# Side-chain changes in an antibody Fv directed at a DUF4440 protein

A lysine at the end of a helix, followed directly by a loop arginine, marks the site examined here on a DUF4440 domain-containing protein from Bacillota. The binder is an antibody Fv. All structures and outcomes come from computation, and none is measured experimentally.

Target sequence: MKDAIQTSKTIWNAMHEENKEALETYIMPNAWFVHMGITADRDEEIAIIMKRGIVYDTINIEKQEVNTVGPVTFVYSKMKLTAIVNGQSVTNPFVVTEAYIEEEGKLRLASMSYTRINY

Starting design: VH: EVKLEESGGGLVQPGGSMKLSCAASGFDKRKLQIDWVRQSPEKGLEWVAEIIDNSKEIATNYAESVKGRFTISRDDSRSVVYLQMNNLKPEDTGIYYCTGRPFYYWGQGTTLTVSS VL: DIVLTQSPASLAVSLGQRATISCRASESLNPVQALFLNWFQQKAGQPPKFLIYAASNRVSGVPARFSGSGSGTDFSLIIHPVEEDDTAVYFCQQSWSDEITFGGGTKLEIK

A model of the two together, with the target as the first chain:
């Protein structure tokens, strides 16, 4: 099953569009997000987005690589992300590690971790 | 330049109604989100209501003290957010500010006085 | 609802000295919730002005003599050195919960 990249793009678009329903559909309830030195669960991450604590202003995905290890499908998304953090615009290059599990025939995000890179 | 300007305040009797306007200009292509915050000497700063536009829907939220009496709405063609206030009480007296998340931009305020 | 209690209600500080304003939350804010703990300055006859976001980060253009700190239930705004222009009322605010709340304010005077 090769739709992990499509699921990844759907989630990133939902973060950009502030689409709560799509985020709830494609993310496991107990998934964790690691960024900015904090760990947030799904509902906390959605709340950050909906209250515009982080605005995903420009998500420029440069490439995505998929690696399946046992029951887990990883997507490594290399990007330049422009985010607005409480009114402050910041652009950083990342590789984002996204872990997906299959639940009832559908891939859902189980973890997302941001690794800031240097050029 | 982003600018928020409130209007519509004045004197009203208890039980009356008033409609406030928040004119928004200079916003970049970001979706408009507006909060109403009021201020009185007795209660200080109090959040009143918010209107949030996301790609799928428009959502509204209200402070418990104003639920059922106040309605926030927007007119996209005029770039204006309204606060309709019904069944006004003396404790609604104050200066009403419109502001936006992340609360960087504030209007100058419009004064509502509810008194017999 | 998260109640924010500020202390002191007012203080007078000599020019060049340190002012410390406390904000206590009625429940502990975890690190995610603390991203939404903010400070505002309000000068007489003006609307509030955004100073500090996420408990400790200065808004662009805010002088370095303003700093914020804290975690859990206890947060502080520190002004050092205090200047004449700092005469104002200072409010903490949280915007994590569905009902946004403000502290009662702290009036700072320069003596």
């Amino acid at each position: 099953m090769k739709d992990a990249i499509q699921t990844s793009k759907t989630i990133w678009n939902a973060m950009h569009e502030e689409n709560k329903e799509a985020l709830e559909t494609y993310i496991m309830p107990n998934a964790w997000f690691v960024h900015m030195g904090i760990t947030a669960d799904r509902d906390e991450e959605i709340a950050i987005i909906m209250k515009r604590g982080i605005v995903y202003d420009t998500i420029n995905i440069e490439k995505q690589e998929v690696n399946t290890v046992g029951p887990v499908t990883f997507v490594y998304s290399k990007m330049k992300l422009t985010a607005i953090v409480n009114g402050q615009s910041v652009t950083n290059p990342f590789v984002v590690t996204e872990a997906y599990i299959e639940e009832e025939g559908k891939l859902r995000l189980a973890s997302m971790s941001y690794t800031r890179i240097n050029y | 330049e982003v600018k928020l300007e409130e209007s519509g305040g004045g004197l009203v009797q208890p039980g009356g109604s008033m409609k406030l306007s928040c004119a928004a200009s200079g916003f970049d292509k970001r979706k408009l989100q507006i909060d109403w915050v009021r201020q009185s000497p007795e209660k200080g700063l109090e959040w009143v209501a918010e209107i949030i536009d996301n790609s799928k829907e428009i959502a509204t939220n209200y402070a418990e003290s104003v639920k059922g009496r106040f309605t926030i709405s927007r007119d996209d063609s005029r770039s204006v957010v309204y606060l309709q206030m019904n069944n006004l009480k003396p404790e609604d007296t104050g200066i009403y500010y419109c502001t936006g998340r992340p609360f960087y931009y504030w209007g100058q305020g419009t004064t509502l006085t509810v008194s017999s | 609802d998260i109640v924010l209690t500020q202390s002191p209600a007012s203080l007078a500080v000599s020019l060049g000295q340190r002012a410390t304003i406390s904000c206590r939350a009625s429940e502990s804010l975890n690190p995610v919730q603390a991203l939404f703990l903010n400070w505002f300055q309000q000068k007489a006859g003006q609307p509030p002005k955004f100073l500090i976001y996420a408990a400790s980060n200065r808004v662009s253009g805010v002088p370095a003599r303003f700093s914020g700190s804290g975690s859990g239930t206890d947060f502080s705004l520190i002004i050092h050195p205090v200047e004449e222009d700092d005469t104002a009322v200072y409010f903490c605010q949280q915007s994590w919960s569905d009902e946004i709340t403000f502290g009662g304010g702290t009036k700072l005077e320069i003596k």

Numbering is sequential along each chain, not by an antibody scheme. Binder residues are marked VH or VL, and unmarked residues belong to the target. Each step alters the working design, the best one so far.

## 1. VL positions 32 and 95

Carrying phenylalanine in place of both VL Val32 and VL Ser95, the Fv is probably a far weaker binder than the starting design. VL Val32, in CDR-L1, fits against Ala40, Glu44 and Ile48, while VL Ser95 only grazes Lys51. The variant has no reliable modelled pose, so crowding by either ring is only a possibility. Both changes are dropped.

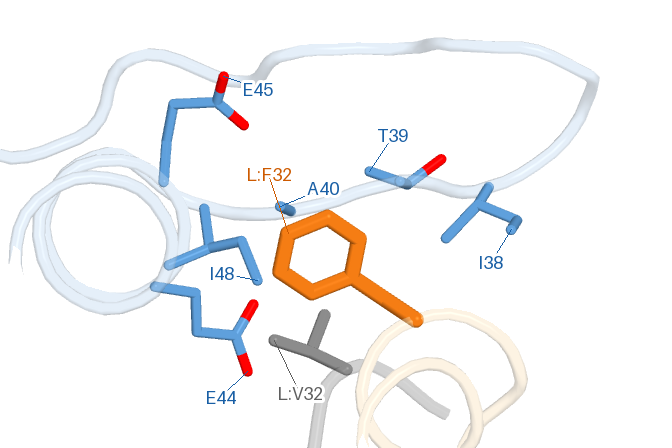
Phenylalanine in place of VL Val32 near Ala40, Glu44 and Ile48, with the old side chain gray, the new one orange and target residues blue. Dashes in these pictures mark polar contacts in a single prediction; some don't hold up in repeat predictions, and the text doesn't count them.

## 2. VH position 56 and VL position 36

Consider histidine in place of VH Lys56 and threonine in place of VL Phe36. Relative to the working design, predicted affinity is sharply lowered. The histidine gains a hydrogen bond and packing with Asn19. However, the phenylalanine covers Ile48, Lys51 and Gly53, whereas threonine scarcely reaches Ile48. VL Leu35 takes over from VL Val32 against that isoleucine. Lost nonpolar cover plausibly outweighs the new bond, and the pair is discarded.

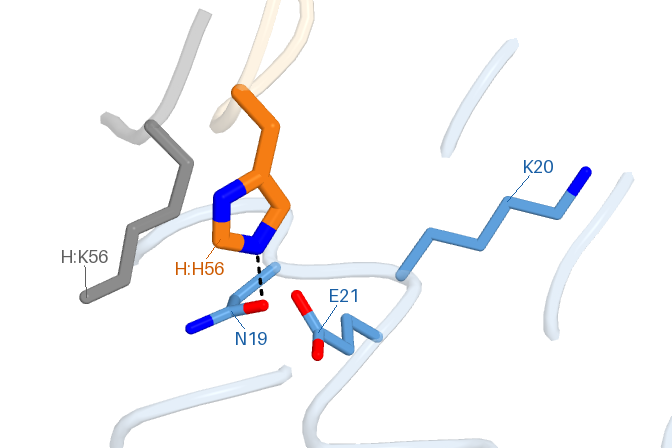
Histidine in place of VH Lys56, with Asn19, Lys20 and Glu21.

## 3. VH position 53 and VL position 36

Introducing serine in place of VH Asp53 and histidine in place of VL Phe36 should make binding much weaker. The aspartate lies only loosely against Glu18 and Arg52, and the variant cannot be placed with confidence. Histidine keeps a ring but is more polar, which may suit Ile48 poorly. Neither change is kept.

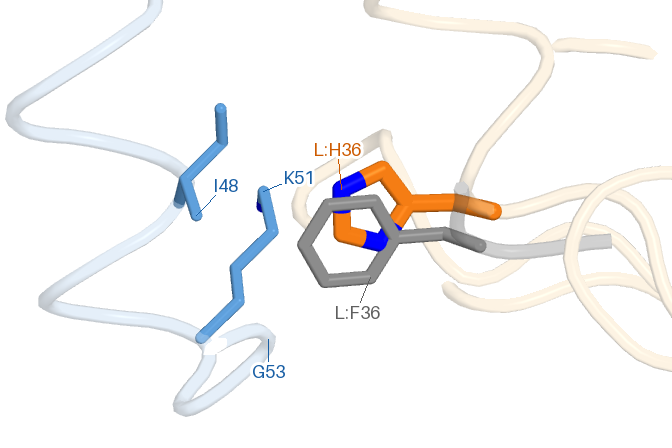
Histidine in place of VL Phe36, with Ile48, Lys51 and Gly53.

## 4. VH positions 101 and 104

Consider glutamine in place of VH Arg101 and valine in place of VH Tyr104, which together tend to improve predicted binding. In CDR-H3, the arginine rests against the like-charged Lys51, and the tyrosine has no stable contact. Both new residues meet Gly87, the glutamine hydrogen-bonding to its backbone. VL Val59 gains Gln88, while VH Pro102 loosens from Asn86 and VL Trp96 from Glu44. The gain may reflect a better seating on the Gly87 loop. This becomes the working design.

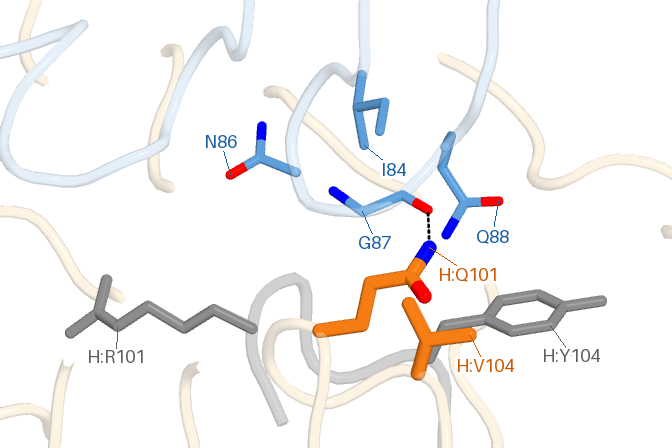
Glutamine in place of VH Arg101 and valine in place of VH Tyr104 near Asn86, Gly87 and Gln88, with the old binder laid onto the new pose.

## 5. VL positions 30 and 53

The variant with arginine in place of VL Asn30 and leucine in place of VL Tyr53 probably binds the target less well. Arginine turns a marginal contact with Glu44 into a salt bridge. The framework tyrosine, however, spans Val85, Asn86 and Gln88, and leucine retains only Asn86. VH Gln101 loses its bond to Gly87, and VL Val59 leaves Gln88. The salt bridge apparently cannot offset this looser hold, and the working design stands.

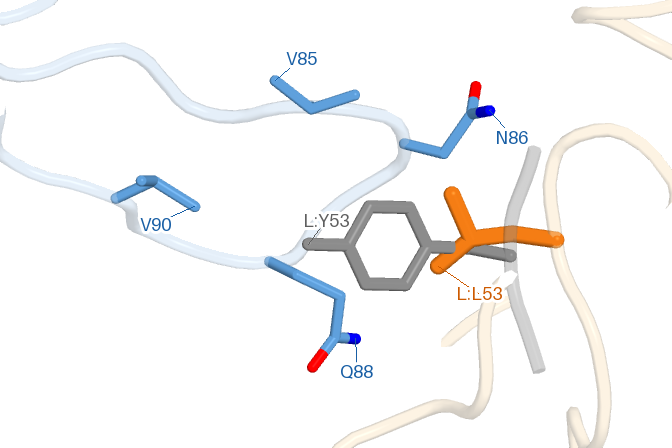
Leucine in place of VL Tyr53, with Val85, Asn86 and Gln88.

## 6. VH positions 28 and 55

With glycine in place of VH Asp28 and arginine in place of VH Ser55, the Fv probably binds much as the working design does. Neither residue at VH 28 holds a stable contact. At VH 55, a hydrogen bond to the Glu17 backbone gives way to one with His16, seemingly an even trade. The changes are not retained.

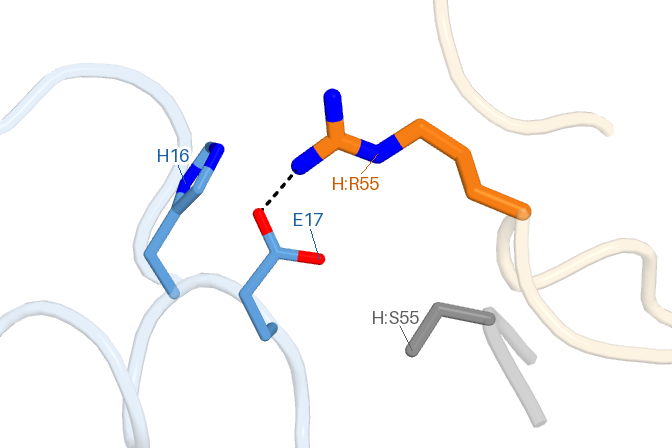
Arginine in place of VH Ser55, with His16 and Glu17.

## 7. VL positions 53 and 96

Consider lysine in place of VL Tyr53 and glutamine in place of VL Trp96. Computed affinity falls far below that of the working design. The tyrosine covers Val85, Asn86 and Gln88, while the tryptophan lies on Ala47 and Lys51 and bonds to that lysine through its backbone. No dependable pose emerges, perhaps because flexible polar chains cannot replace two broad rings. Both aromatics stay.

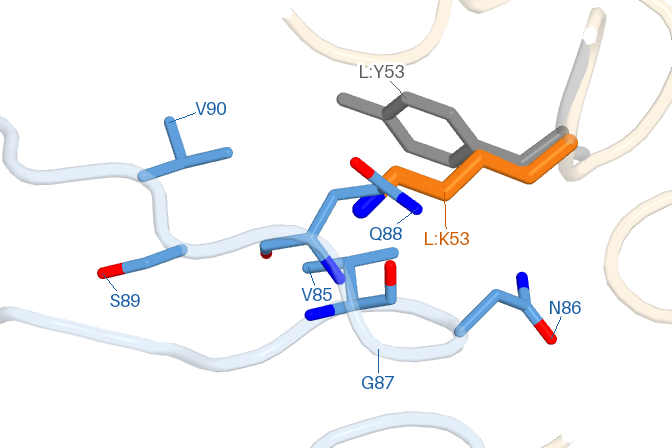
Lysine in place of VL Tyr53 near Val85, Asn86 and Gln88, with the variant laid onto the earlier design's pose.

## 8. VH positions 30 and 33

Adding asparagine in place of VH Arg30 and tryptophan in place of VH Gln33 should make little difference to binding. VH 30 has no lasting contact either way. Tryptophan packs against Arg52, which glutamine only brushes, but the backbone bond from VH Asp53 to Arg52 disappears. So do the contacts of VL Tyr53 with Asn86 and VL Trp96 with Ala47. Gains and losses appear to cancel, and the pair is set aside.

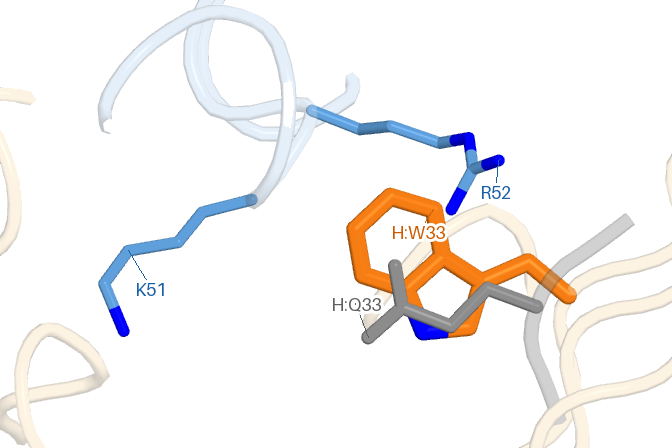
Tryptophan in place of VH Gln33, with Lys51 and Arg52.

## 9. VH positions 30 and 104

Consider glycine in place of VH Arg30 and tyrosine in place of VH Val104, which tend to leave predicted binding alone. VH 30 again holds no steady contact. The restored tyrosine reaches Asn86 and Gln88 as well as Gly87, but hydrogen bonds from VH Gln101 to Gly87 and VL Leu35 to Asn86 are lost. Valine thus seems inessential to the gain in step 4, although it remains in the working design.

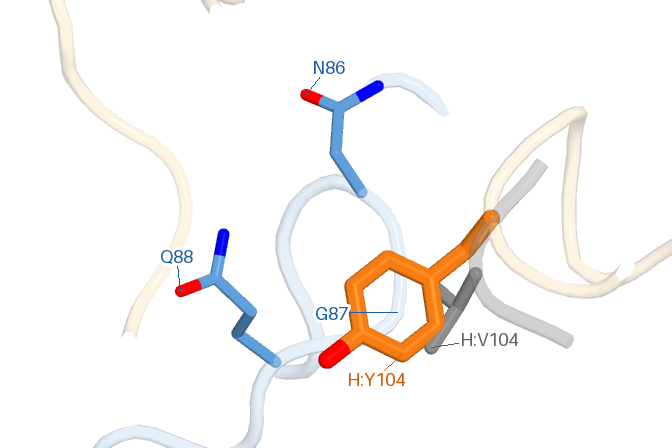
Tyrosine in place of VH Val104, with Asn86, Gly87 and Gln88.

## 10. VH positions 52 and 102

The variant with lysine in place of VH Ile52 and glutamine in place of VH Pro102 probably binds the target better. Isoleucine hardly meets Arg52, whereas lysine lies along it and hydrogen-bonds to the Met50 backbone. Proline only skims Asn86 and Gly87, whereas glutamine packs against both Arg52 and Gly87. Longer side chains plausibly close gaps around the arginine, though their shares cannot be separated. Both are carried forward.

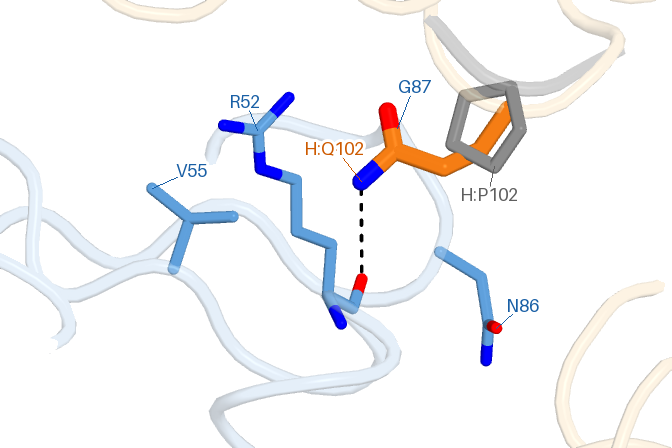
Glutamine in place of VH Pro102, with Arg52, Asn86 and Gly87.

## 11. VL positions 59 and 96

Carrying threonine in place of VL Val59 and tyrosine in place of VL Trp96, the Fv is probably a weaker binder than the working design. Threonine preserves the contact with Gln88. Tyrosine keeps the packing and backbone bond with Lys51 but misses Ala47, suggesting that the larger indole covers this helix more fully. The pair is dropped.

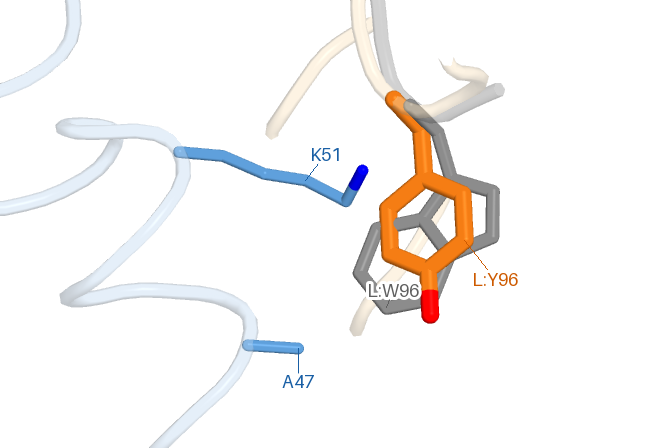
Tyrosine in place of VL Trp96, with Ala47 and Lys51.

## 12. VH positions 57 and 101

Consider glycine in place of VH Glu57 and arginine in place of VH Gln101. Predicted affinity is neither clearly raised nor lowered. VH 57 has no stable contact before or after, and arginine bonds to the Gly87 backbone just as glutamine does. VH Ser55 gains a bond to Glu18 and VH Lys56 a salt bridge with Glu21, while VH Leu32 loses its bond to Arg52. Positive charge at VH 101 therefore seems tolerable in this setting. The working design is unchanged.

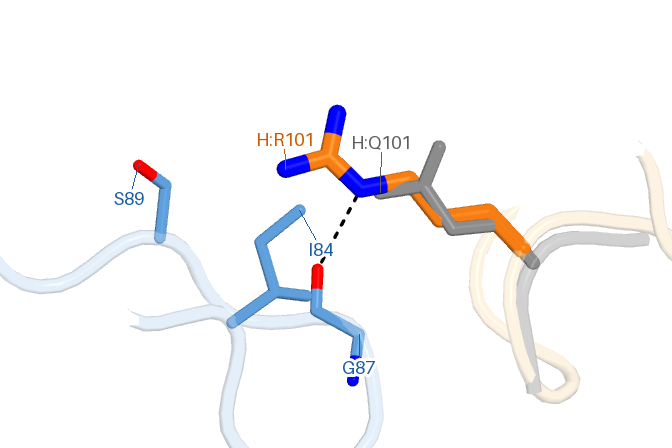
Arginine in place of VH Gln101, with Ile84, Gly87 and Ser89.

## 13. VL positions 31 and 60

Introducing valine in place of VL Pro31 and asparagine in place of VL Ser60 should make binding weaker. Valine grazes Thr39 in addition to Ile38, and asparagine is as marginal against Gln88 as serine. These contacts do not explain the decline, although proline may help shape CDR-L1. Neither change is kept.

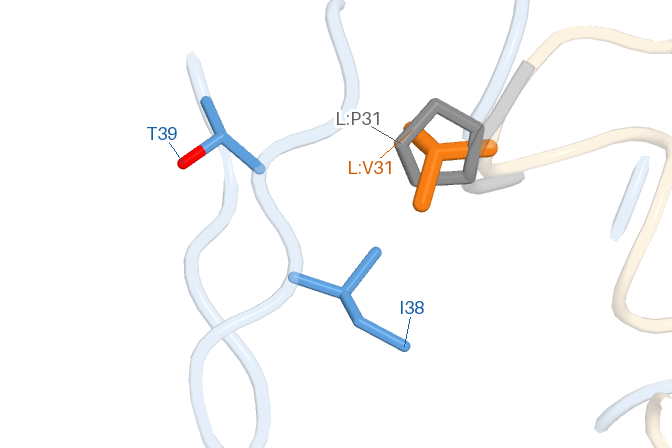
Valine in place of VL Pro31, with Ile38 and Thr39.

## 14. VH position 33 and VL position 59

Consider phenylalanine in place of VH Gln33 and isoleucine in place of VL Val59, which tend to worsen predicted binding. The ring gains Arg52, but VH Lys52 loses both Met50 and Arg52, and VH Leu32 loses its backbone bond. Isoleucine sits more loosely on Gln88 than valine. As in step 8, an aromatic at VH 33 seems to displace neighbouring contacts, and new ones with Asn19 and Glu44 do not compensate. The variant is discarded.

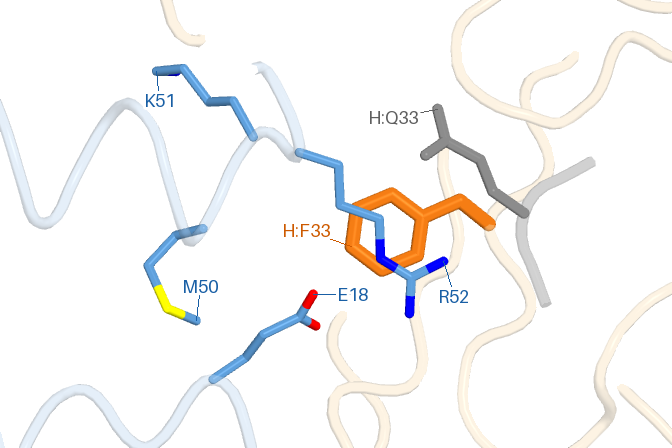
Phenylalanine in place of VH Gln33, with Met50, Lys51 and Arg52.

## 15. VL positions 32 and 38

The variant with leucine in place of VL Val32 and serine in place of VL Asn38 probably binds the target far worse. Leucine keeps valine's partners and adds Ile38, serine gives up a faint contact with Asn86, and VL Trp96 leaves Ala47. The contacts hardly account for so large a drop. Extra bulk at VL 32 would also fit step 1, but VL Asn38 may instead support the binder's own loops. Both original residues stay.

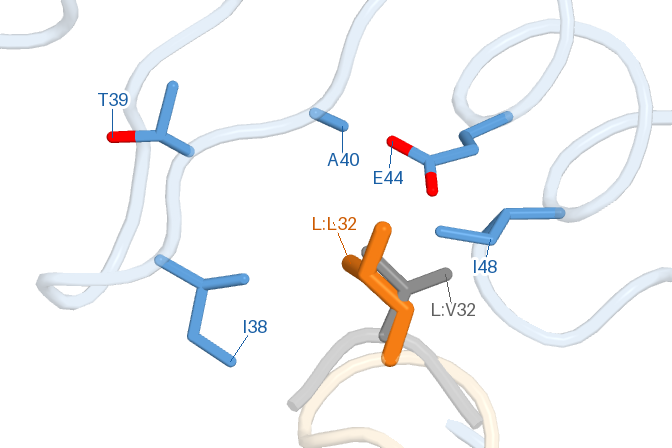
Leucine in place of VL Val32, with Ile38, Ala40, Glu44 and Ile48.

## 16. VL positions 59 and 60

With threonine in place of VL Val59 and tyrosine in place of VL Ser60, the Fv is probably no different a binder from the working design. Threonine again lies against Gln88, and a slight contact at VL 60 becomes a backbone hydrogen bond to the same glutamine. Unless that bond masks a cost, threonine is tolerated, which points to the loss of VL Trp96 as the problem in step 11. The pair is not adopted.

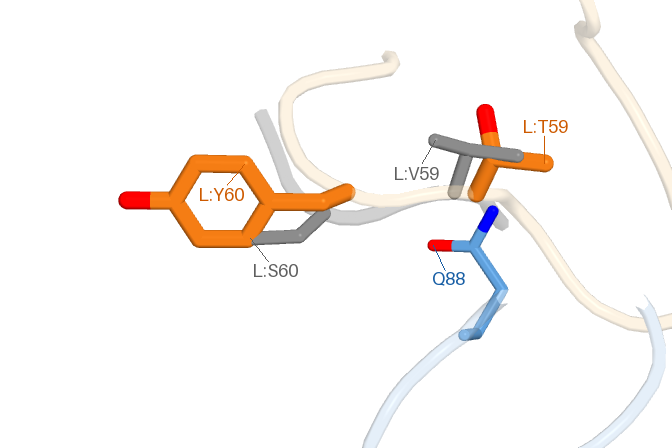
Threonine in place of VL Val59 and tyrosine in place of VL Ser60, with Gln88.

## 17. VH positions 53 and 104

Consider lysine in place of VH Asp53 and alanine in place of VH Val104. Expected affinity stays about level with that of the working design. The bond from VH 53 to Arg52 survives the charge reversal, as befits a backbone interaction. Alanine meets Asn86 rather than Gly87. New packing with Glu18, Ile48 and Asn86 appears to balance the hydrogen bonds lost by VH Leu32 and VH Gln101. Neither change is carried forward.

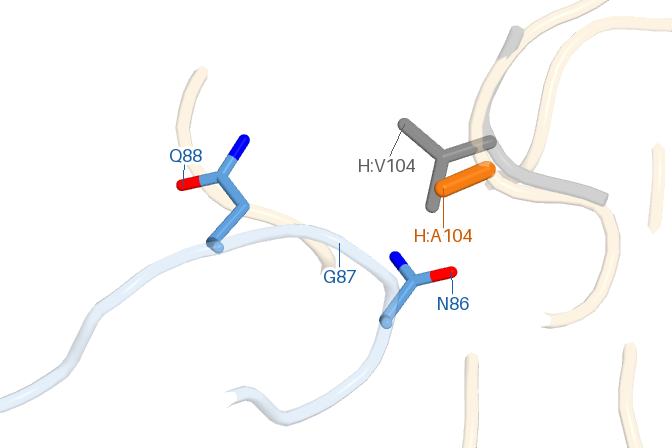
Alanine in place of VH Val104, with Asn86, Gly87 and Gln88.

## What the target asks of a binder

The best design is that of step 10, with a confidently modelled interface and predicted binding far better than at the start. It carries VH Lys52, VH Gln101, VH Gln102 and VH Val104, with VL unchanged.

Final design: VH: EVKLEESGGGLVQPGGSMKLSCAASGFDKRKLQIDWVRQSPEKGLEWVAEIKDNSKEIATNYAESVKGRFTISRDDSRSVVYLQMNNLKPEDTGIYYCTGQQFVYWGQGTTLTVSS VL: DIVLTQSPASLAVSLGQRATISCRASESLNPVQALFLNWFQQKAGQPPKFLIYAASNRVSGVPARFSGSGSGTDFSLIIHPVEEDDTAVYFCQQSWSDEITFGGGTKLEIK

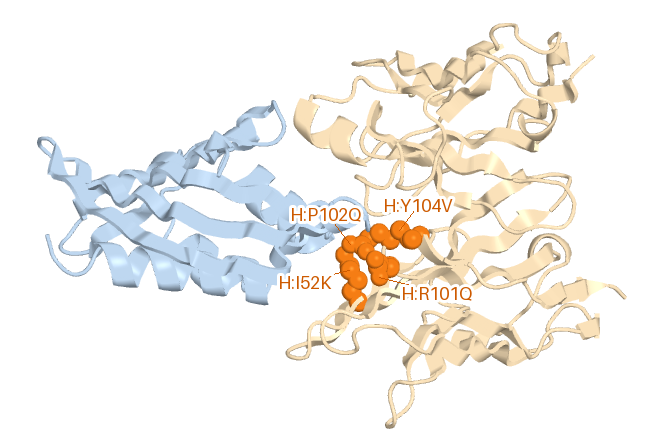
The final complex, with the target pale blue, the binder pale orange and side chains that differ from the start as orange spheres.

The predictions favor nonpolar cover from VL: compact VL Val32 against Ala40, Glu44 and Ile48, VL Phe36 over Ile48, Lys51 and Gly53, VL Trp96 on Ala47 and Lys51, and VL Tyr53 across Val85, Asn86 and Gln88. VL Leu35 adds packing with Ile38, and VL Asp98 a salt bridge with Lys51.

From VH, they favor long polar side chains at 52 and 102 that flank Arg52, together with hydrogen bonds to the Met50 and Gly87 backbones. The backbones of VH Lys31, VH Leu32 and VH Asp53 also bond to Arg52. VH 101 accepts glutamine or arginine, and VH 104 accepts a range of sizes.

Because all changes come in pairs, these assignments remain inferences. The predictions argue against shrinking the VL aromatics or making them polar, enlarging VL Val32, and pursuing a peripheral salt bridge or hydrogen bond at the expense of central packing.